Substitutions in a nanobody against a cyanobacterial Roadblock/LC7 protein

This site on a Roadblock/LC7 domain-containing protein from Cyanobacteriota posed a problem of mixed chemistry. Leucines, isoleucines, prolines and aromatic rings lay among glutamates and exposed backbone, so a nanobody had to cover nonpolar surface without leaving buried polar groups short of partners. All structures and binding outcomes here were computed, and none was measured.

The target sequence was: MTINTAKLESILQNFVTGTSEVQGAALVSPDGLPLASSLPSEMDEERVSAMSAAMLSLGERIGSELSRGFLDRIYVEGEQGYGILTNCGEYAVLLVLASKAAKQGVLLLEIKRVIPELKSALDPIRKISGAYDESSQVDE

The starting nanobody was: QLQLVESGGGLVQAGGSMRLSCAASGTGHIMLMVWHRQAPGKQRELVAKISAYRTNYDDSVKGRFTISRDNTKNTVYLQMNSLKVEDTAVYYCAAVTYQDVNLVYWGQGTQVTVSS

Folding the sequences together gives this model.
């Protein structure tokens, strides 16, 4: 059992219910491990997570091979809505599913607001960083 | 449960090279792997870390040490070049899994001795 699963799912559920036109969200490790999700019941969390990792892998390859740098975001715009994959620090990516009615600027702002909460829940810094990171333990 | 076994340490002349290995076995999805070292009379210090996206190094080893990962063997390496007497220490591998970010798994350590 992961110690952070319930917290991460609570953050995602609040994000999905509290953000207009967001239909689902999934937090995924870079290699496709589902970490948390708030998805429509017809969607398979493991398949969504695997697709998110594949998107990330290709995006990072484009970034490195074409000198665009580390992945920030990928947009998939379909006829029925958007899939937005956003870098969520070193350990995860966030996939957000939104309806076609979403106002993109508002959606991006809300995604930017939730990212720090998710990153904080995944941060192992205190336990592994050694002596120099003792001061960072007081940062929130 | 995750178990870590280091190997590759030993005696090397200053200016030389050495490669450490850390093999992970057991259960859990690794979020982060690190190398620490502890010289006699000093605190344990971070040397290098690797996650899926990033590598990071302590300033004292930057440009001389390289951390890398072989995903097929679940093994992390530390390539140490241009070794200095000051690099003499016990080197420890550690890992954190997604299953519990507050739990750190440590290896037993491997001695690296750099002679002048």
């Amino acid at each position: 059992m992961t110690i952070n699963t319930a917290k991460l799912e609570s953050i995602l559920q609040n994000f999905v219910t509290g953000t207009s036109e967001v239909q689902g969200a999934a937090l995924v490790s870079p290699d496709g491990l589902p970490l948390a999700s708030s998805l429509p019941s017809e969607m398979d969390e493991e398949r969504v997570s695997a697709m998110s990792a594949a998107m990330l892998s290709l995006g990072e390859r484009i970034g490195s091979e074409l000198s665009r740098g580390f992945l920030d975001r990928i947009y998939v715009e379909g006829e029925q809505g958007y899939g937005i994959l956003t870098n969520c620090g070193e350990y995860a990516v966030l996939l957000v599913l939104a309806s076609k009615a979403a106002k993109q600027g508002v959606l991006l702002l809300e995604i930017k607001r939730v990212i720090p909460e998710l990153k904080s829940a995944l941060d192992p810094i205190r336990k592994i960083s050694g002596a120099y990171d003792e001061s960072s333990q007081v940062d929130e | 449960q995750l178990q870590l076994v280091e190997s590759g340490g030993g005696l090397v002349q200053a200016g030389g090279s050495m490669r450490l290995s850390c093999a992970a076995s057991g259960t859990g999805h690794i979020m982060l792997m690190v190398w620490h070292r502890q010289a006699p009379g000093k605190q344990r210090e971070l040397v290098a870390k690797i996650s899926a996206y990033r590598t990071n190094y302590d300033d004292s080893v930057k440009g001389r040490f390289t951390i890398s990962r072989d995903n097929t063997k679940n093994t992390v390496y530390l390539q140490m070049n241009s070794l200095k007497v000051e690099d003499t220490a016990v080197y420890y591998c550690a890992a954190v899994t997604y299953q519990d970010v507050n739990l750190v798994y440590w290896g037993q350590g491997t001695q690296v001795t750099v002679s002048s």

Numbering is sequential along each chain and follows no antibody scheme. In the starting model, CDR2 lay against the target's Pro30, Phe70 and Glu90, while CDR1 and CDR3 shared its Leu33, Tyr91 and the helix carrying Pro124 and Ile128. Each step was made on the current lead, initially this design, and judged against it.

The first step, Val104Phe in CDR3, came out behind in the prediction. Valine had rested against the target's helical Lys127 and Ile128, whereas the phenylalanine variant could not be placed reliably. The ring may have been too large for that spot.

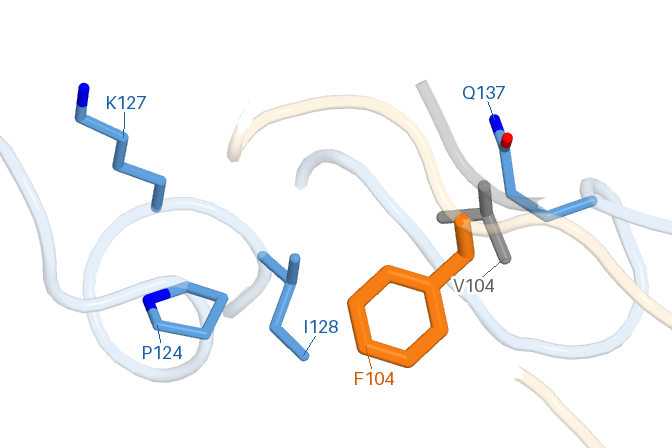
Val104Phe near the target's Lys127 and Ile128, with the old side chain in gray, the new one in orange and target residues in blue. Only one of the repeated predictions is pictured each time, with dashes for its possible hydrogen bonds; a bond that most other predictions lack is treated as absent in the text.

Asp100Tyr, also in CDR3, left predicted binding about where it was. The aspartate had no steady partner, and the tyrosine reached Thr2 near the target's N terminus. That extra contact apparently counted for little, and aspartate stayed.

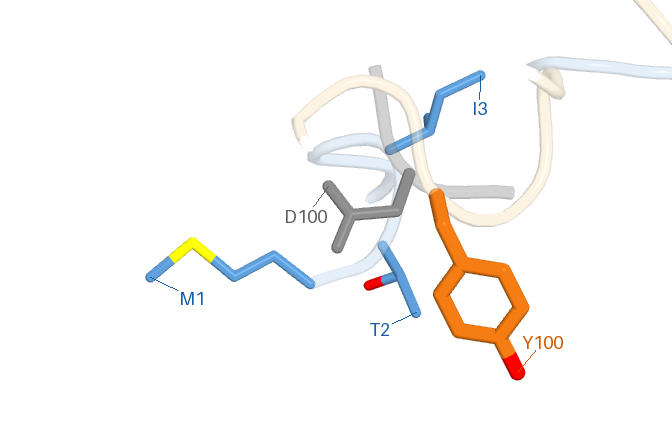
Asp100Tyr beside the target's Met1, Thr2 and Ile3.

Ser51Arg/Asp100Gly was strongly disfavored by the calculation. In CDR2, Ser51 had hydrogen bonded to the target's Glu90 and sat against its Tyr91, while the binder's Asp100 had no lasting contact. The variant gave no dependable binding mode. I suspect arginine overfilled the serine's space despite its complementary charge, although a glycine loosening CDR3 could have contributed.

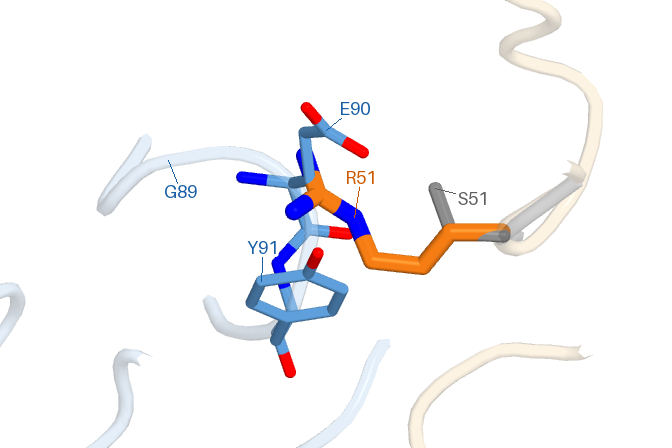
Ser51Arg laid onto the earlier design's pose, with the target's Gly89, Glu90 and Tyr91.

Ala94Lys/Asp100Glu was expected to reduce affinity sharply. Ala94, at the base of CDR3, had touched the target's Ile128, and the variant found no convincing position on the target. A long, charged lysine against that isoleucine seemed a likelier cause than the conservative change at binder position 100, but the two were not separated.

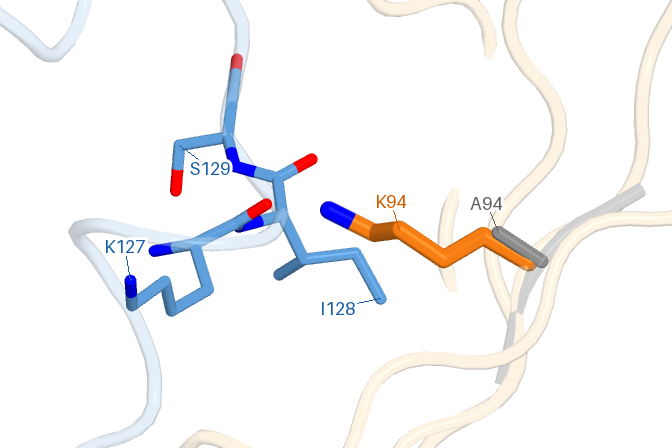
Ala94Lys superimposed on the earlier design's pose, near the target's Lys127, Ile128 and Ser129.

With Tyr53Trp/Arg54Leu in CDR2, the prediction hardly moved. Tryptophan kept the tyrosine's contacts with the target's Pro30, Leu56 and Glu90, exchanging Glu60 for Val93, and leucine met the target's Phe70 and Glu90 as arginine had. Elsewhere, framework His36 lost its hydrogen bond to the target's Ile128 backbone, and the binder's Gln99 left the target's Thr2. The more hydrophobic pair offered no net gain, so the starting design remained the current lead.

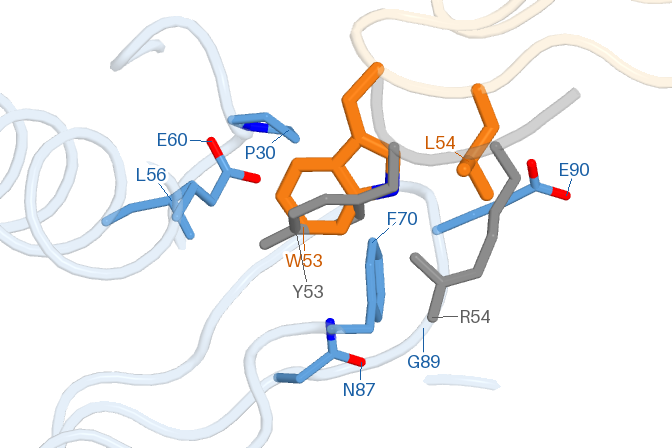
Tyr53Trp/Arg54Leu among the target's Pro30, Leu56, Glu60, Phe70 and Glu90.

Leu32Ala in CDR1 came out ahead in the prediction and was carried forward. Leucine had pressed against the target's Tyr91 and Ile128, which alanine only grazed. The binder's Trp106 gained contact with the target's Tyr132, while its Tyr53 and Gln99 lost the target's Glu90 and Thr2, respectively. The smaller side chain may have let the nanobody settle differently, but these contacts did not clearly explain the gain.

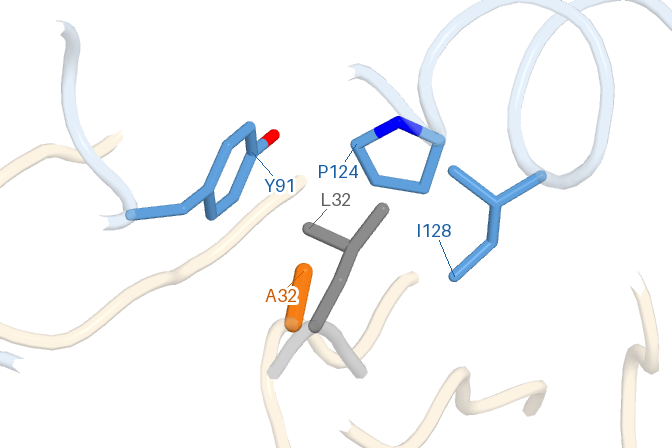
Leu32Ala facing the target's Tyr91, Pro124 and Ile128.

Arg54Tyr was predicted to boost binding, and it joined Ala32 in the current lead. In the preceding model, arginine had formed a salt bridge with the target's Glu60 and leaned on its Phe70 and Glu90. Tyrosine gave up the bridge, kept the other two contacts and hydrogen bonded to the target's Asn87, although the binder's Arg44 and Trp106 both left the target's Tyr132. A rigid ring with a polar tip plausibly suited this partly aromatic, partly polar patch. Leucine, neutral when tried alongside Trp53, could not have made that bond.

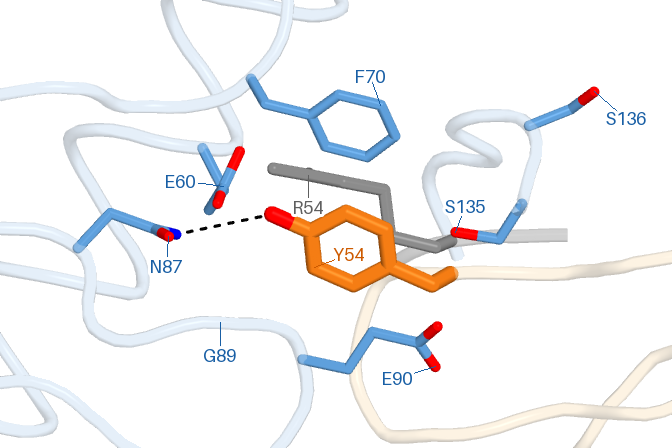
Arg54Tyr with the target's Glu60, Phe70, Asn87 and Glu90.

Thr55Val/Asn56Gln made no appreciable difference to the calculation and was not kept. Neither CDR2 position engaged the target steadily before or after, which probably explained the indifference.

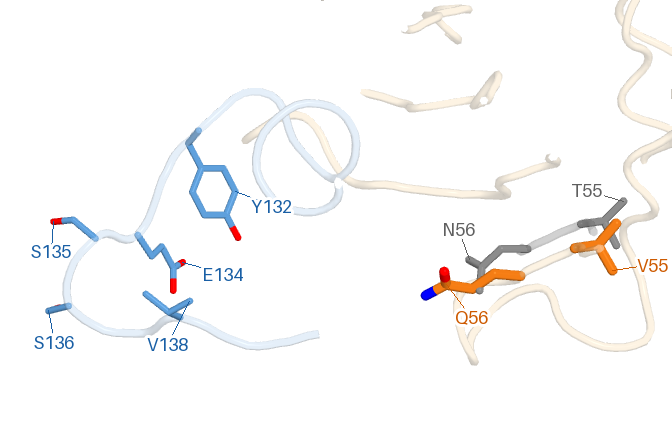
Thr55Val/Asn56Gln shown with the target's Tyr132, Glu134, Ser135, Ser136 and Val138.

With Ser51Met, the modelled interface deteriorated severely. Serine's hydrogen bond to the target's Glu90 and its fit against Tyr91 gave way to a complex with no trustworthy arrangement. This time the substitution stood alone. Together with the arginine variant, it suggested that binder position 51 needed a small side chain, a hydroxyl, or both.

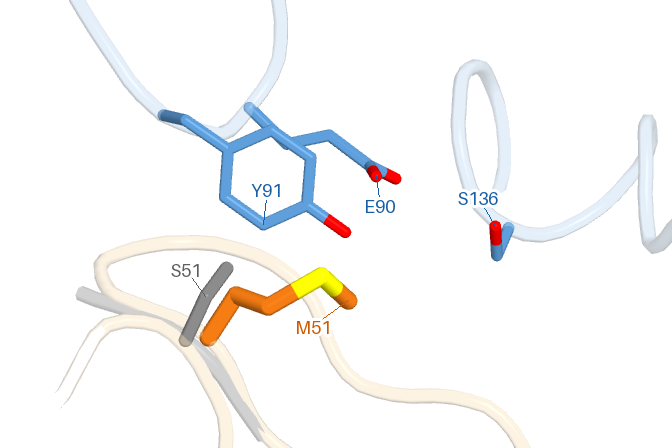
Ser51Met next to the target's Glu90 and Tyr91.

Gln99Glu/Val101Trp in CDR3 was expected to enhance affinity, and the pair entered the current lead. Gln99 had only brushed the target's Leu33, whereas Glu99 made a backbone-to-backbone hydrogen bond with its Thr2. Val101 had contacted the target's Ile3, but tryptophan spread across Thr2, Asn4, Leu8 and Leu122 and hydrogen bonded to the backbone of Ala121. An indole can cover leucines while donating a hydrogen bond, which made an attractive explanation, though neither substitution was tested alone.

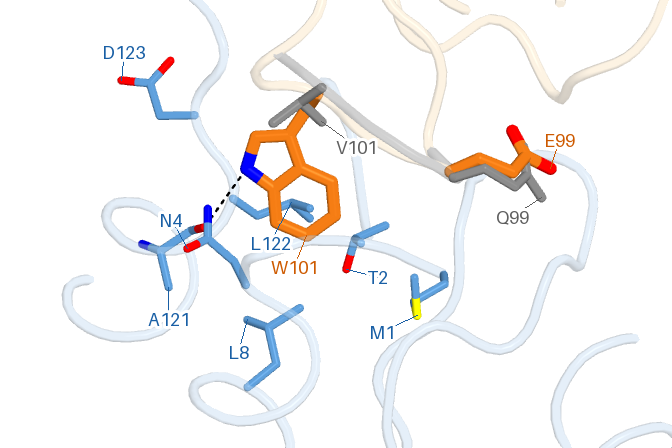
Gln99Glu/Val101Trp among the target's Thr2, Asn4, Leu8, Ala121 and Leu122.

Trp101Phe/Asn102Phe was predicted to diminish binding. Phe101 retained the target's Thr2 and Leu122 and added Ile3, Asp123, Pro124 and a backbone hydrogen bond with Met1, but it lost Asn4, Leu8 and the bond to Ala121. The binder's Phe102 kept asparagine's contact with the target's Lys127 and also reached Met1. The new contacts may not have replaced what the indole supplied, although Phe102 could have carried its own cost.

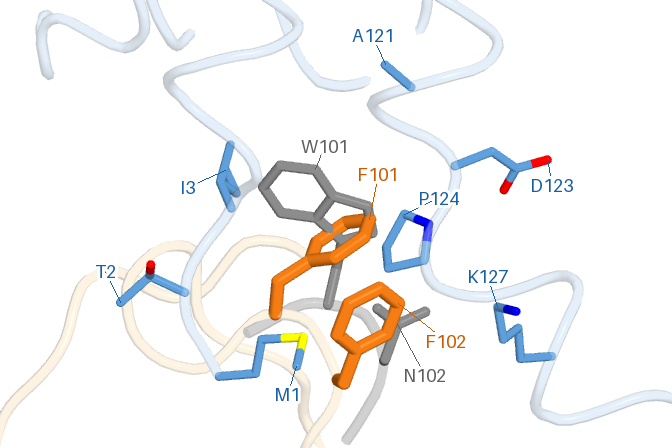
Trp101Phe/Asn102Phe with the target's Met1, Thr2, Ile3, Ala121, Pro124 and Lys127.

The calculation disfavored Tyr105Pro, at the end of CDR3. Neither residue held a steady target contact, yet the binder's Val96 lost the target's Pro124. Its Trp101 also lost the target's Leu8 and traded the Ala121 hydrogen bond for simple contact. Proline restricts the backbone and lacks an amide hydrogen, so it probably disturbed the loop from its base.

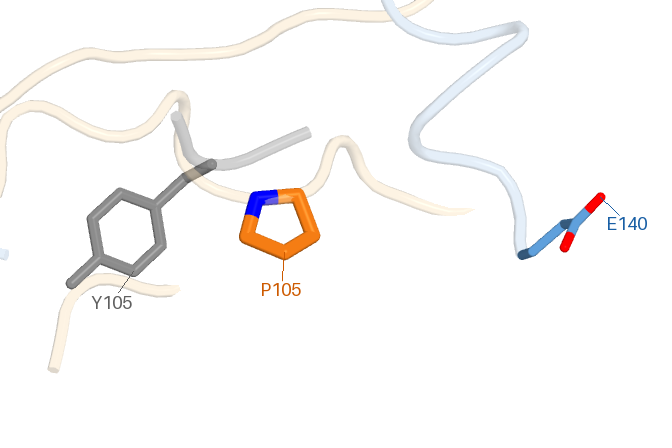
Tyr105Pro and the target's Glu140.

Tyr98His in CDR3 came out far behind in the prediction. Tyrosine had nestled among the target's Ser29, Leu33, Leu35 and Tyr91, hydrogen bonding to the Tyr91 backbone, and histidine retained only the leucines. The binder's Met31 also lost the target's Leu122 and Pro124, and its His36 lost the bond to the target's Ile128. The shorter, more polar ring seemed unable to fill the space or reach the backbone.

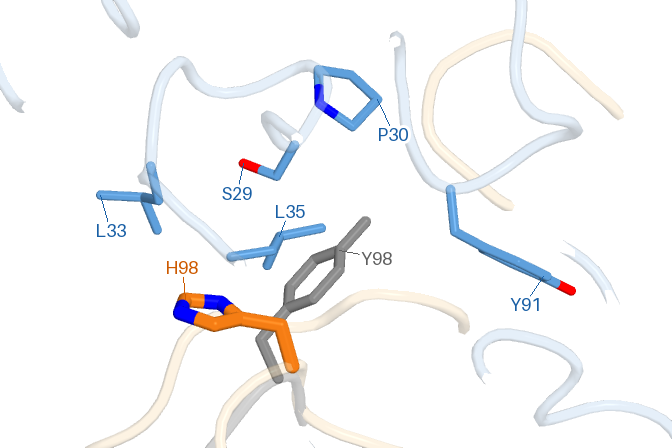
Tyr98His amid the target's Ser29, Leu33, Leu35 and Tyr91.

Asp100Asn was essentially neutral in the prediction. Aspartate by now lay against the target's Ile3, which asparagine only skimmed. Neither that contact nor the negative charge appeared to matter much, and the current lead kept Asp100.

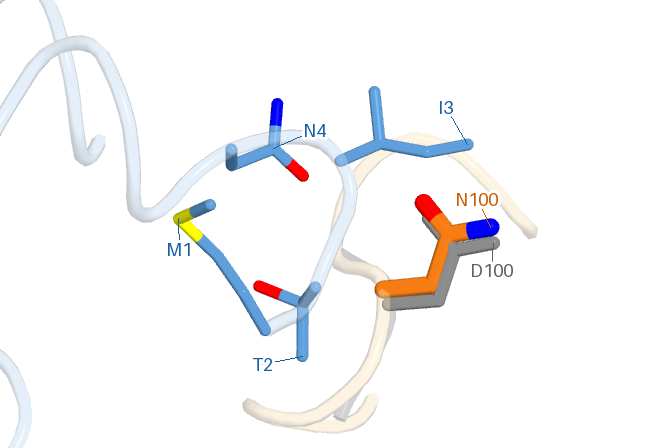
Asp100Asn alongside the target's Met1, Thr2, Ile3 and Asn4.

Tyr98Trp was expected to reduce affinity greatly. Tryptophan preserved the contacts with the target's Ser29, Leu33, Leu35 and Tyr91 and added Leu122, but the hydrogen bond to the Tyr91 backbone disappeared. The target's Pro124 exchanged the binder's Val96 for Trp101, which lost its own bond to the target's Ala121. Since both a smaller and a larger ring fared badly, I inferred that this position depended on tyrosine's shape and the placement of its hydroxyl.

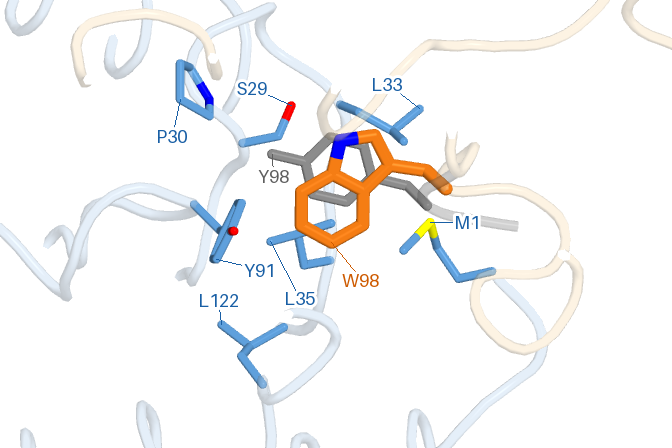
Tyr98Trp surrounded by the target's Ser29, Leu33, Leu35, Tyr91 and Leu122.

With Lys49Val in CDR2, the modelled interface deteriorated. Lysine had made a salt bridge with the target's Glu90 and a hydrogen bond to its Tyr91, while valine managed only a glancing contact with its Ile125. The binder's Ser51 lost its bond to that glutamate too, suggesting that the lysine and serine worked as one polar network.

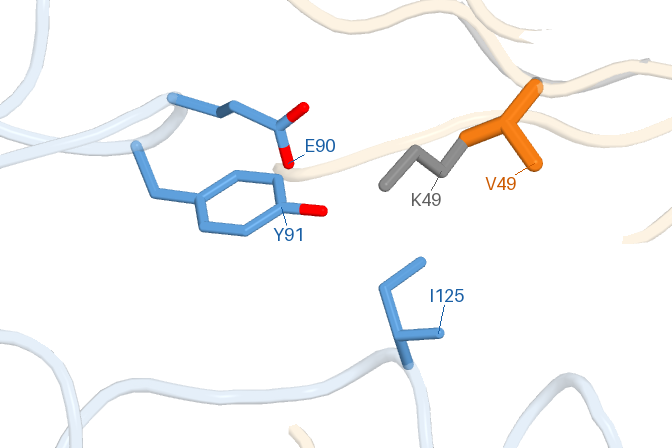
Lys49Val near the target's Glu90, Tyr91 and Ile125.

Tyr53Lys was predicted to diminish binding. Tyrosine had covered the target's Pro30, Leu56 and Glu60, and lysine kept Pro30 and formed a salt bridge with Glu60 but lost Leu56. The nanobody shifted, and its Tyr54 no longer bonded to the target's Asn87. A new charge pair was apparently a poor exchange for the broad surface that either tyrosine or tryptophan had offered.

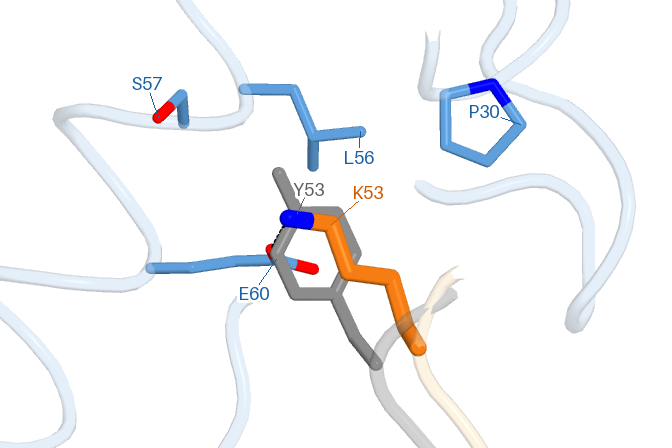
Tyr53Lys with the target's Pro30, Leu56, Ser57 and Glu60.

Ala32Leu, which restored the original CDR1 residue, came out about level in the prediction, so alanine stayed. Leucine regained full contact with the target's Tyr91 and Ile128. The binder's Trp101 added contact with the target's Ala121, while its Lys49 lost the hydrogen bond to the target's Tyr91. Alanine's earlier advantage therefore seemed to depend on the surrounding sequence.

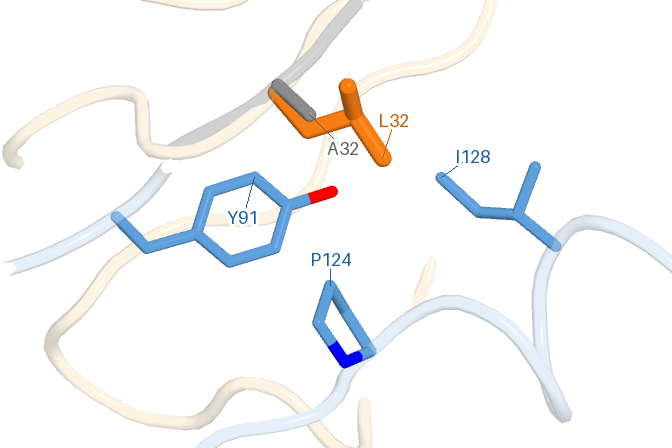
Ala32Leu opposite the target's Tyr91, Pro124 and Ile128.

The best design of the series carried Leu32Ala/Arg54Tyr/Gln99Glu/Val101Trp. It came out far ahead of the start in the prediction, with a confidently modelled interface.

Its sequence was: QLQLVESGGGLVQAGGSMRLSCAASGTGHIMAMVWHRQAPGKQRELVAKISAYYTNYDDSVKGRFTISRDNTKNTVYLQMNSLKVEDTAVYYCAAVTYEDWNLVYWGQGTQVTVSS

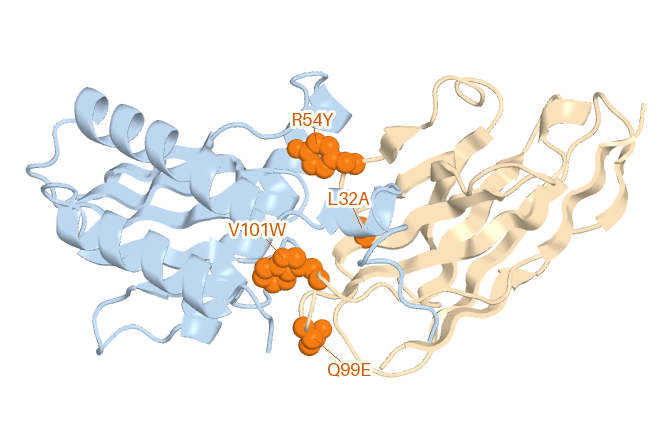
The whole final complex, with the target in pale blue, the binder in pale orange and the side chains that differ from the start as orange spheres.

Against this target, the predictions favored aromatic side chains that both covered nonpolar surface and made a hydrogen bond. The clearest case was the binder's Tyr98, lying against the target's Leu33 and Leu35 and bonded to its Tyr91 backbone. Tyr54 did something similar at the target's Phe70 and Asn87, as did Trp101, introduced with Glu99, at the target's Leu8, Leu122 and Ala121. In CDR2, the calculation also preferred an aromatic ring at 53, and a positive Lys49 with a small, polar Ser51 around the target's Glu90. Compact nonpolar residues at binder positions 94 and 104 appeared to suit the target's Lys127 and Ile128 helix.

Binder positions 55, 56 and 100 tolerated change without benefit, and position 32 ultimately accepted alanine or leucine. The predictions argued against long side chains at 51, histidine or tryptophan at 98, valine at 49, lysine at 53, phenylalanine at 104 and proline at 105. On the less certain evidence of paired substitutions, they also disfavored lysine at 94 and phenylalanines at 101 and 102.